# Reading an antibody interface on the toxin HicA

The target is HicA, the toxin of a bacterial toxin–antitoxin pair. The site lies mostly on its β-strands, and the binder is an antibody Fv.

Target: MKSFKPRQIIKVLESKGFNFIRQKGSHRLYKKENLRVTVPYHNKDLKPGTLKSILNQAGVTDEELENI

Starting design: VH: EVQLVQSGAEVKKPGESLRISCKGSGYTFTGYPIEWVRQMPGKGLEWMGDIDPENSDTNYSPSFQGHVTISADKSISTAYLQWSSLKASDTAMYYCARPLDMSTLVTAYWGQGTLVTVSS VL: DIVMTQTPLSLPVTPGEPASISCKSSQSLDSDNGSVTLLTWYLQKPGQSPQLLIYWGSNRYSGVPDRFSGSGSGTDFTLKISRVEAEDVGVYYCQNDREEPYTFGQGTKLEIK

Modelled complex:
């Protein structure tokens, strides 16, 4: 799986209709209907497990990420 | 089961230093921020600040900025609240707390509190 | 800072009667898109740590009896207890969960008279 930074994933979330709700500390919460996704907001690549969890919560496939 | 266990009550004099602790168990400590809340005797709750134990990022209420230090030692799953020079007005109950989950970030788990008494 | 104002500060109630607590914020607690109201209610029973009752304005935390309900949005919020029980005694706090500093209301002390 390709490496991604939080701001890249946030753009993907926004393109899929997620809206920013709030930030607590370094964590940003995004929501679409009943789906909730929290992204650690920093300048480093997301750890693979964190990235996988975000994608699963948001319903974003690995293939969708490969196109960005 | 998620637990936050705080250090015991403290009796101090003005000008002394102090560090109190909050140990998390039953969960991955670095996965959640820890907040600190003050309650002065007979008064309400005041949010002091928080820390992300993963990277030690801290945020402070302006009322507490420069007066207290929030820190964490992730190797022992412990957060700290620290004063370099206590004042009588620091007499209060201090709570640590953690969010219910990362999908809401709503505070739900509270330590039992640490009573700090500062008097001459 | 967002100022949170609770009324009343003292609330004596006869068991079995309803109770209502008002909380007002100096700024809107709605998320930017209006989909979430970032207001939390806590109960602190005598001698205990605070406990979560209601989050995001109206969602009951797990295990909270359905006699507790939260309502409101923007700057005006209400906690209602449809039928007060002796175990409901304590101090109720609303909290701004919208932005730092996450300020609390002054508290409403509920007592059985």
């Amino acid at each position: 799986m390709k490496s991604f930074k939080p701001r890249q994933i946030i753009k993907v979330l926004e393109s899929k209709g997620f809206n920013f709700i709030r930030q607590k500390g370094s964590h940003r919460l995004y929501k679409k209907e009943n789906l909730r996704v929290t992204v650690p907001y920093h300048n480093k690549d997301l750890k693979p497990g964190t990235l996988k969890s975000i994608l699963n919560q948001a319903g974003v496939t690995d293939e969708e990420l490969e196109n960005i | 089961e998620v637990q936050l266990v705080q250090s015991g009550a403290e009796v101090k004099k003005p000008g002394e230093s102090l560090r109190i602790s909050c140990k998390g168990s039953g969960y991955t400590f670095t996965g959640y921020p820890i907040e600190w809340v003050r309650q002065m005797p007979g008064k309400g709750l005041e949010w002091m600040g928080d820390i992300d134990p993963e990277n030690s990022d801290t945020n402070y209420s302006p009322s507490f900025q420069g007066h207290v230090t929030i820190s964490a030692d992730k190797s022992i799953s412990t957060a700290y609240l620290q004063w370099s020079s206590l004042k009588a007005s620091d007499t209060a109950m201090y709570y640590c707390a953690r969010p219910l989950d990362m999908s809401t970030l709503v505070t739900a788990y509270w330590g039992q509190g640490t009573l700090v008494t500062v008097s001459s | 800072d967002i100022v949170m104002t609770q009324t009343p500060l003292s609330l004596p109630v006869t068991p079995g009667e309803p109770a209502s607590i008002s909380c007002k914020s100096s700024q809107s607690l709605d998320s930017d898109n209006g989909s979430v109201t970032l207001l939390t209610w806590y109960l602190q029973k005598p001698g205990q740590s605070p406990q979560l009752l209601i989050y995001w304005g109206s969602n009951r935390y797990s295990g909270v009896p359905d006699r507790f309900s939260g309502s409101g949005s923007g700057t005006d919020f209400t906690l209602k207890i449809s039928r007060v029980e002796a175990e409901d005694v304590g101090v109720y706090y609303c909290q701004n969960d919208r932005e730092e500093p996450y300020t609390f209301g002054q508290g409403t002390k509920l007592e059985i008279k």

All structures and outcomes here are computed, and none rests on a binding measurement. Numbering runs sequentially along each chain rather than following an antibody scheme. Binder residues are labelled heavy or light; unlabelled residues belong to HicA.

The site is basic, with Arg22, Lys24, Lys31 and Arg36 on the strands and Lys47 on a loop. Ile21, His27, Leu29 and Thr38 offer packing surface, and Gly25 and Ser26 form a turn. Each design is built on, and compared with, the best so far, called the incumbent.

## CDR-H3 and the light-chain loops

Heavy S103R replaces a CDR-H3 serine that rests against Arg36. It is predicted to be neutral, and the starting design remains the incumbent. The arginine still packs there but brings like charges together, so any extra contact may be offset by repulsion.

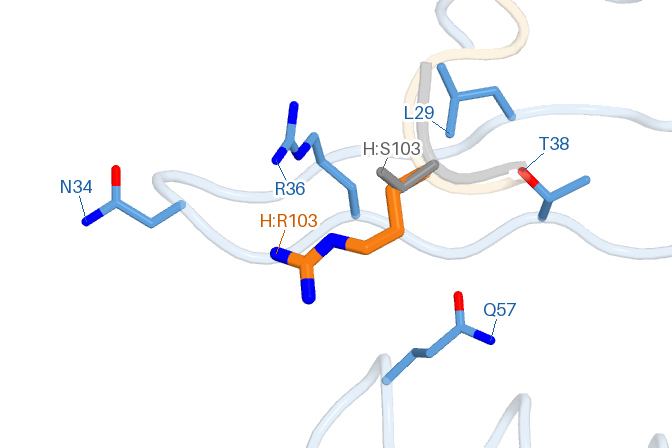
Heavy S103R near Leu29, Arg36 and Thr38, with the old side chain gray, the new one orange and target residues blue. Each close-up shows one of several predicted models, with close polar atoms joined by dashes; a bond that most other predictions lack is treated as absent in the text.

Light S31N+Y102K changes a serine touching Ile21 and a tyrosine that lies against Lys24 and hydrogen-bonds to the Gln23 backbone. The pair is a predicted loss. The asparagine bonds to the Ile21 backbone, while the lysine gives up both tyrosine contacts and approaches Arg22. Repulsion is plausible, though neither substitution is isolated.

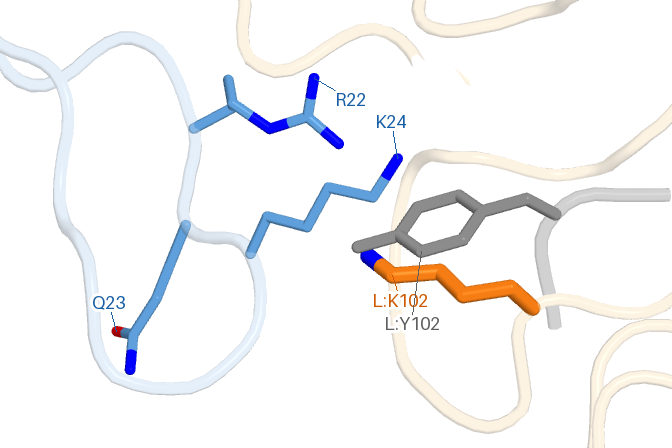
Light Y102K with Arg22, Gln23 and Lys24.

Light S31F+D97A alters the same serine, along with an aspartate that forms salt bridges to Arg22 and Lys24 and a backbone hydrogen bond to Arg22. This design is expected to be a much weaker binder. No reliable pose emerges, so the lost charge and the added bulk both remain suspects.

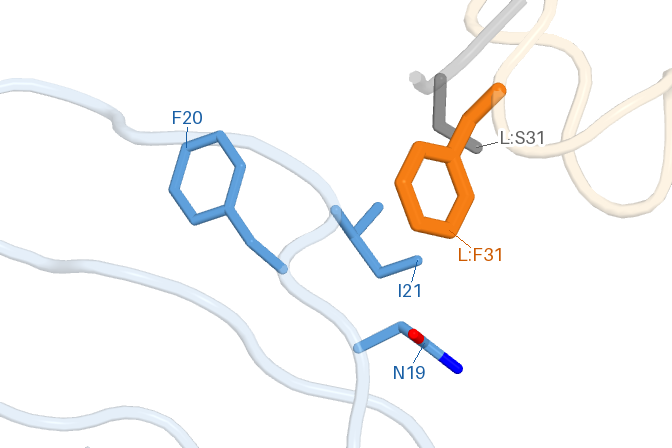
Light S31F, laid onto the earlier design's pose, beside Asn19, Phe20 and Ile21.

Heavy L105V shortens a leucine that packs against Arg22 and Lys24 and makes a backbone hydrogen bond to Lys24. The predicted effect is deleterious. Valine keeps both Lys24 contacts but misses Arg22, suggesting that leucine's reach matters.

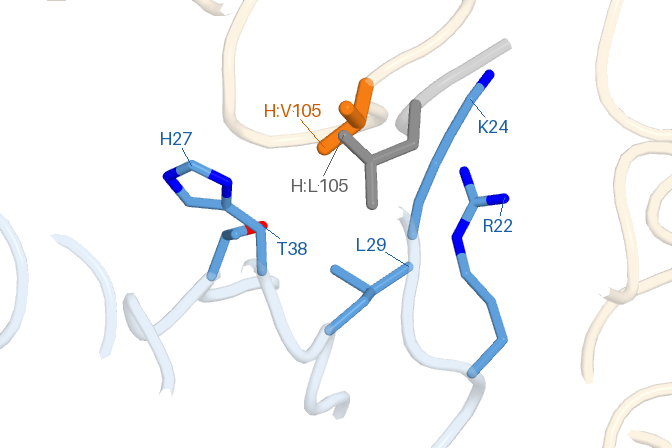
Heavy L105V with Arg22, Lys24, His27, Leu29 and Thr38.

Light S31I changes only the serine beside Ile21. A weaker binder is expected. Isoleucine still touches Ile21, but contacts shift elsewhere: new hydrogen bonds appear, while packing against Asn19, Lys31 and Arg36 is lost. The larger, branched side chain may disturb how the Fv sits.

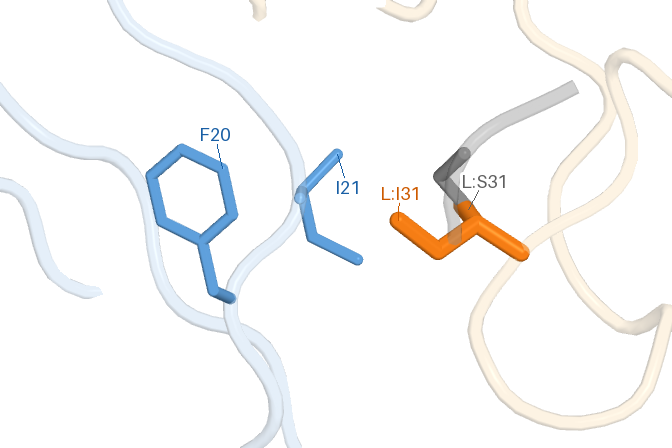
Light S31I beside Phe20 and Ile21.

## The periphery: Lys47, Arg36 and CDR-L2

Heavy E54D+S103G shortens the glutamate paired with Lys47 and removes the serine side chain next to Arg36. This is predicted to be beneficial and becomes the incumbent. Aspartate keeps the salt bridge, the glycine backbone hydrogen-bonds to Arg36, and heavy Pro33 and Leu105 now reach His27. Glycine may let the loop settle closer, but the credit cannot be divided between the substitutions.

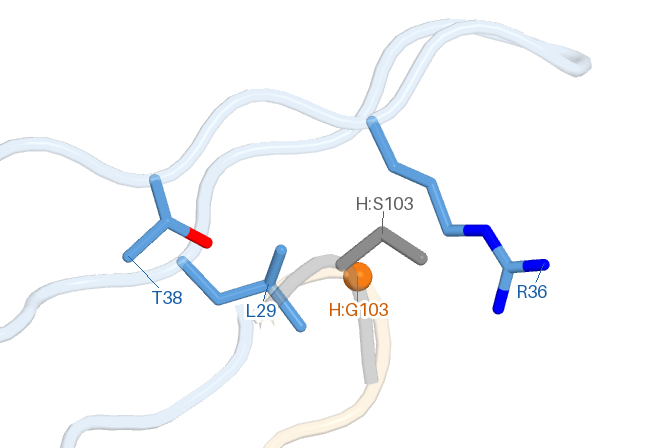
Heavy S103G with Leu29, Arg36 and Thr38.

Light Y61H replaces a CDR-L2 tyrosine with no persistent target contact. The prediction is essentially unchanged, so the incumbent stays. Histidine also sits clear of HicA, which probably explains the indifference.

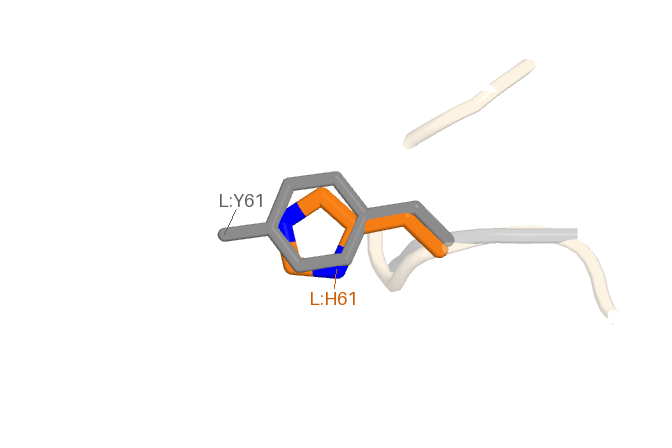
Light Y61H, with no target residue near enough to draw.

## Around Arg22, Lys24 and the turn

In heavy L105N + light S35N, the leucine starts out packed against Arg22, Lys24 and His27, while the serine only grazes Ile21 and Lys31. The result is a large predicted loss. Heavy Asn105 hydrogen-bonds to Lys24 but loses the packing, and light Asn35 merely brushes Asn19. The pose moves, breaking the salt bridge from heavy Glu35 to Lys24. A polar side chain probably suits the leucine's place poorly, though the second substitution may contribute.

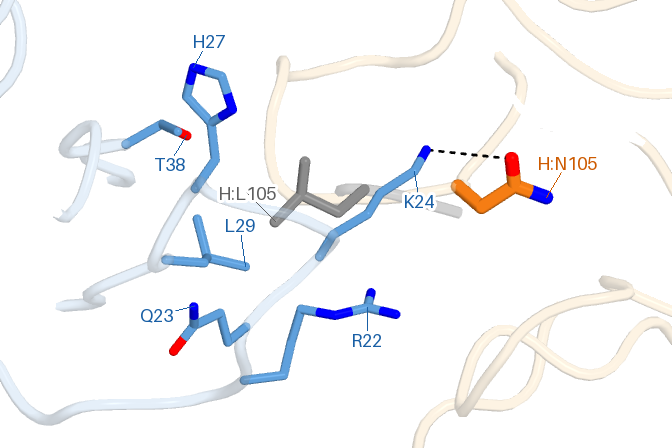
Heavy L105N among Arg22, Lys24, His27 and Leu29.

Heavy L105Y puts a ring in place of that leucine and its three packing contacts. It is predicted to be deleterious. Tyrosine retains the backbone hydrogen bonds but no longer packs against Arg22, and heavy Pro33 and Glu35 lose their contacts. The ring seems to fit at its neighbours' expense.

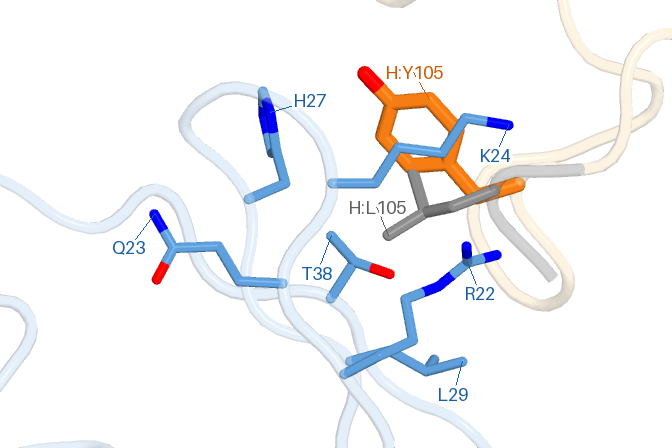
Heavy L105Y among Arg22, Lys24, His27 and Leu29.

Light S31I+D97W replaces the serine at Ile21 and the aspartate paired with Arg22. Binding is expected to be far weaker, and the complex cannot be placed with confidence. Light S31I was already a predicted loss alone on the starting design; the steeper fall here suggests that losing the aspartate adds to the cost.

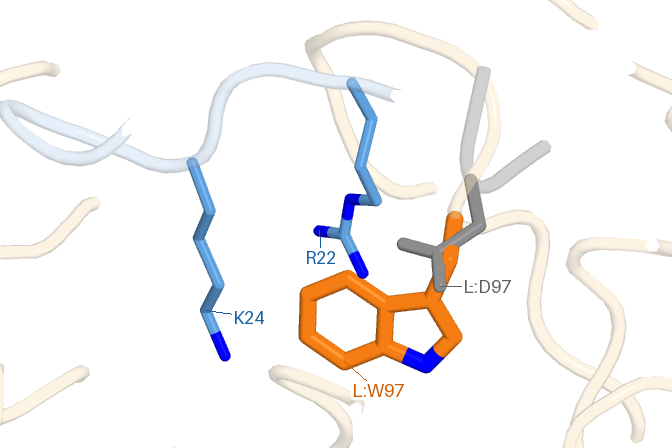
Light D97W beside Arg22 and Lys24.

Heavy D52S+V106Y exchanges an aspartate that hydrogen-bonds to Ser26 and His27, and a valine on the fringe of Arg22 and Lys24. The combination is predicted to be strongly deleterious. With no dependable pose, a weakened hold on the turn cannot be distinguished from crowding by the tyrosine.

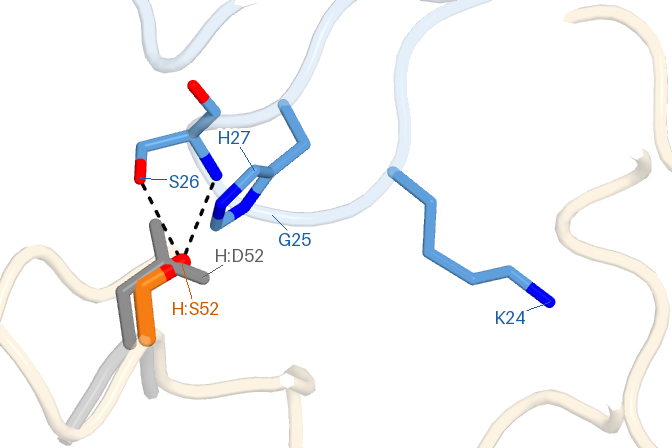
Heavy D52S with Lys24, Gly25, Ser26 and His27.

Light L38N+Y102L changes a leucine lying against Ile21 and Arg22, and the tyrosine bonded to the Gln23 backbone. The pair is predicted to be neutral and is not carried forward. Asparagine keeps the Arg22 contact and bonds to the Ile21 backbone, while the new leucine makes only glancing contact. Fresh contacts at Gly25 and His27 may compensate. Neither original side chain appears indispensable.

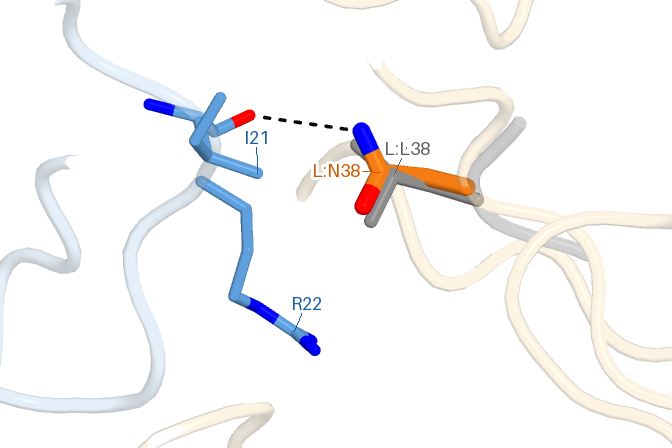
Light L38N beside Ile21 and Arg22.

Heavy D50T+L105F replaces an aspartate that skims Lys24 and Gly25, together with the leucine against Arg22, Lys24 and His27. A much weaker binder is expected. Threonine makes no lasting contact, and although phenylalanine extends to Leu29 and Thr38, the Lys47 salt bridge disappears. Either the bulk or the lost negative charge could be responsible; touching more residues is no guarantee of a better fit.

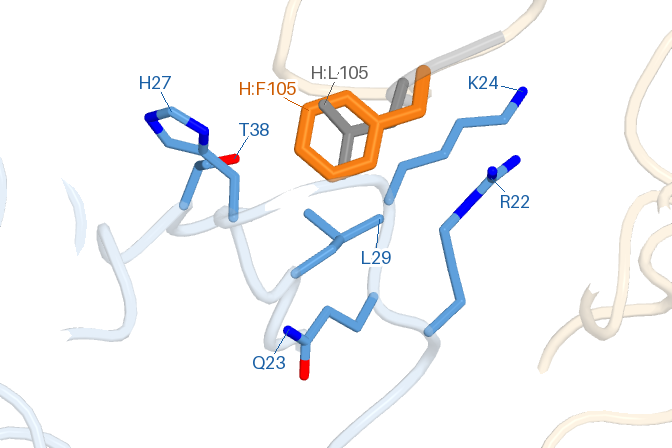
Heavy L105F among Arg22, Lys24, His27, Leu29 and Thr38.

## The Lys24 surroundings and the Leu29 face

Heavy T107I + light W56Y changes a threonine hydrogen-bonded to Lys24 and a tryptophan resting on Leu29 and Arg36. The prediction is a loss. Isoleucine cannot make that hydrogen bond, and the smaller ring only skims its patch. Either could explain the result, which new salt bridges elsewhere do not rescue.

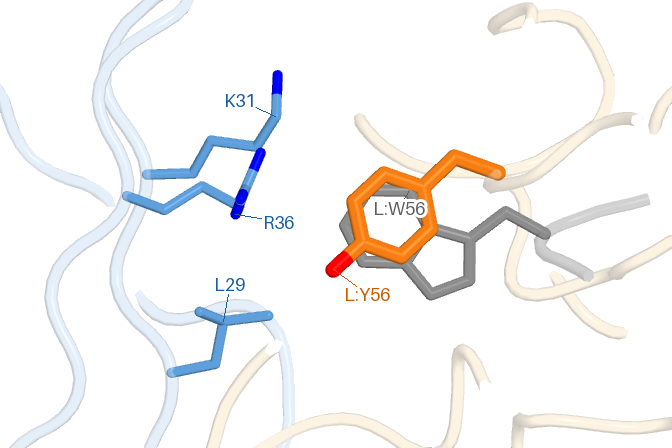
Light W56Y over Leu29, Lys31 and Arg36.

Heavy P99I replaces a proline at the base of CDR-H3 that hardly reaches Lys24. It is a predicted gain and becomes the incumbent. Isoleucine packs against Lys24, as does light Tyr102, while heavy Pro33 gives up that contact. The likely benefit is better nonpolar cover for the lysine's hydrocarbon stem.

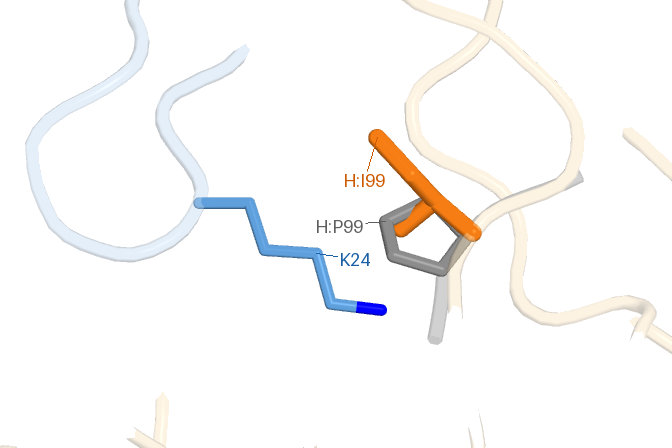
Heavy P99I beside Lys24.

## What HicA asks of a binder

The best design overall carries heavy E54D+P99I+S103G. It is expected to be a much stronger binder than the starting design, although confidence in the modelled interface is moderate.

Final design: VH: EVQLVQSGAEVKKPGESLRISCKGSGYTFTGYPIEWVRQMPGKGLEWMGDIDPDNSDTNYSPSFQGHVTISADKSISTAYLQWSSLKASDTAMYYCARILDMGTLVTAYWGQGTLVTVSS VL: DIVMTQTPLSLPVTPGEPASISCKSSQSLDSDNGSVTLLTWYLQKPGQSPQLLIYWGSNRYSGVPDRFSGSGSGTDFTLKISRVEAEDVGVYYCQNDREEPYTFGQGTKLEIK

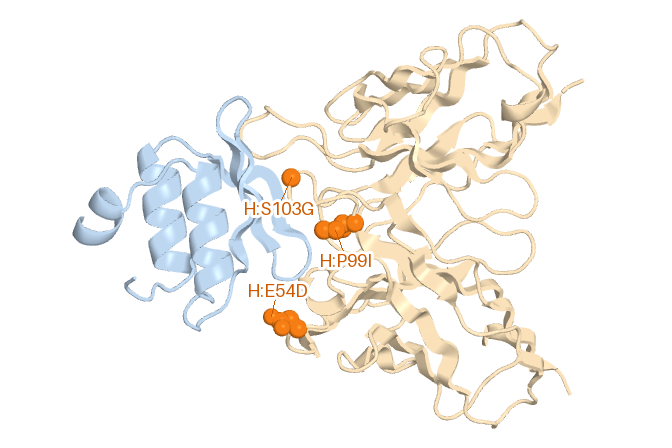
The final complex, with HicA pale blue, the binder pale orange and side chains that differ from the start as orange spheres.

The predictions favor a binder centred on Lys24. Heavy Glu35, heavy Thr107 and light Asp97 meet its charged tip, while heavy Ile99 and Leu105 pack along it. Light Asp97 also pairs with Arg22, and heavy Asp54 with Lys47. The CDR-H3 backbone bonds to Thr38 at heavy Met102 and to Arg36 at heavy Gly103, and light Trp56 covers the Leu29 face.

Medium-sized aliphatic side chains are preferred at heavy 99 and 105, and a small one at light 31. The predictions argue against shorter, polar or aromatic replacements for heavy Leu105, and added positive charge brings no benefit. The aspartates at light 97, heavy 50 and heavy 52 are best kept, although the evidence for each comes only from paired substitutions.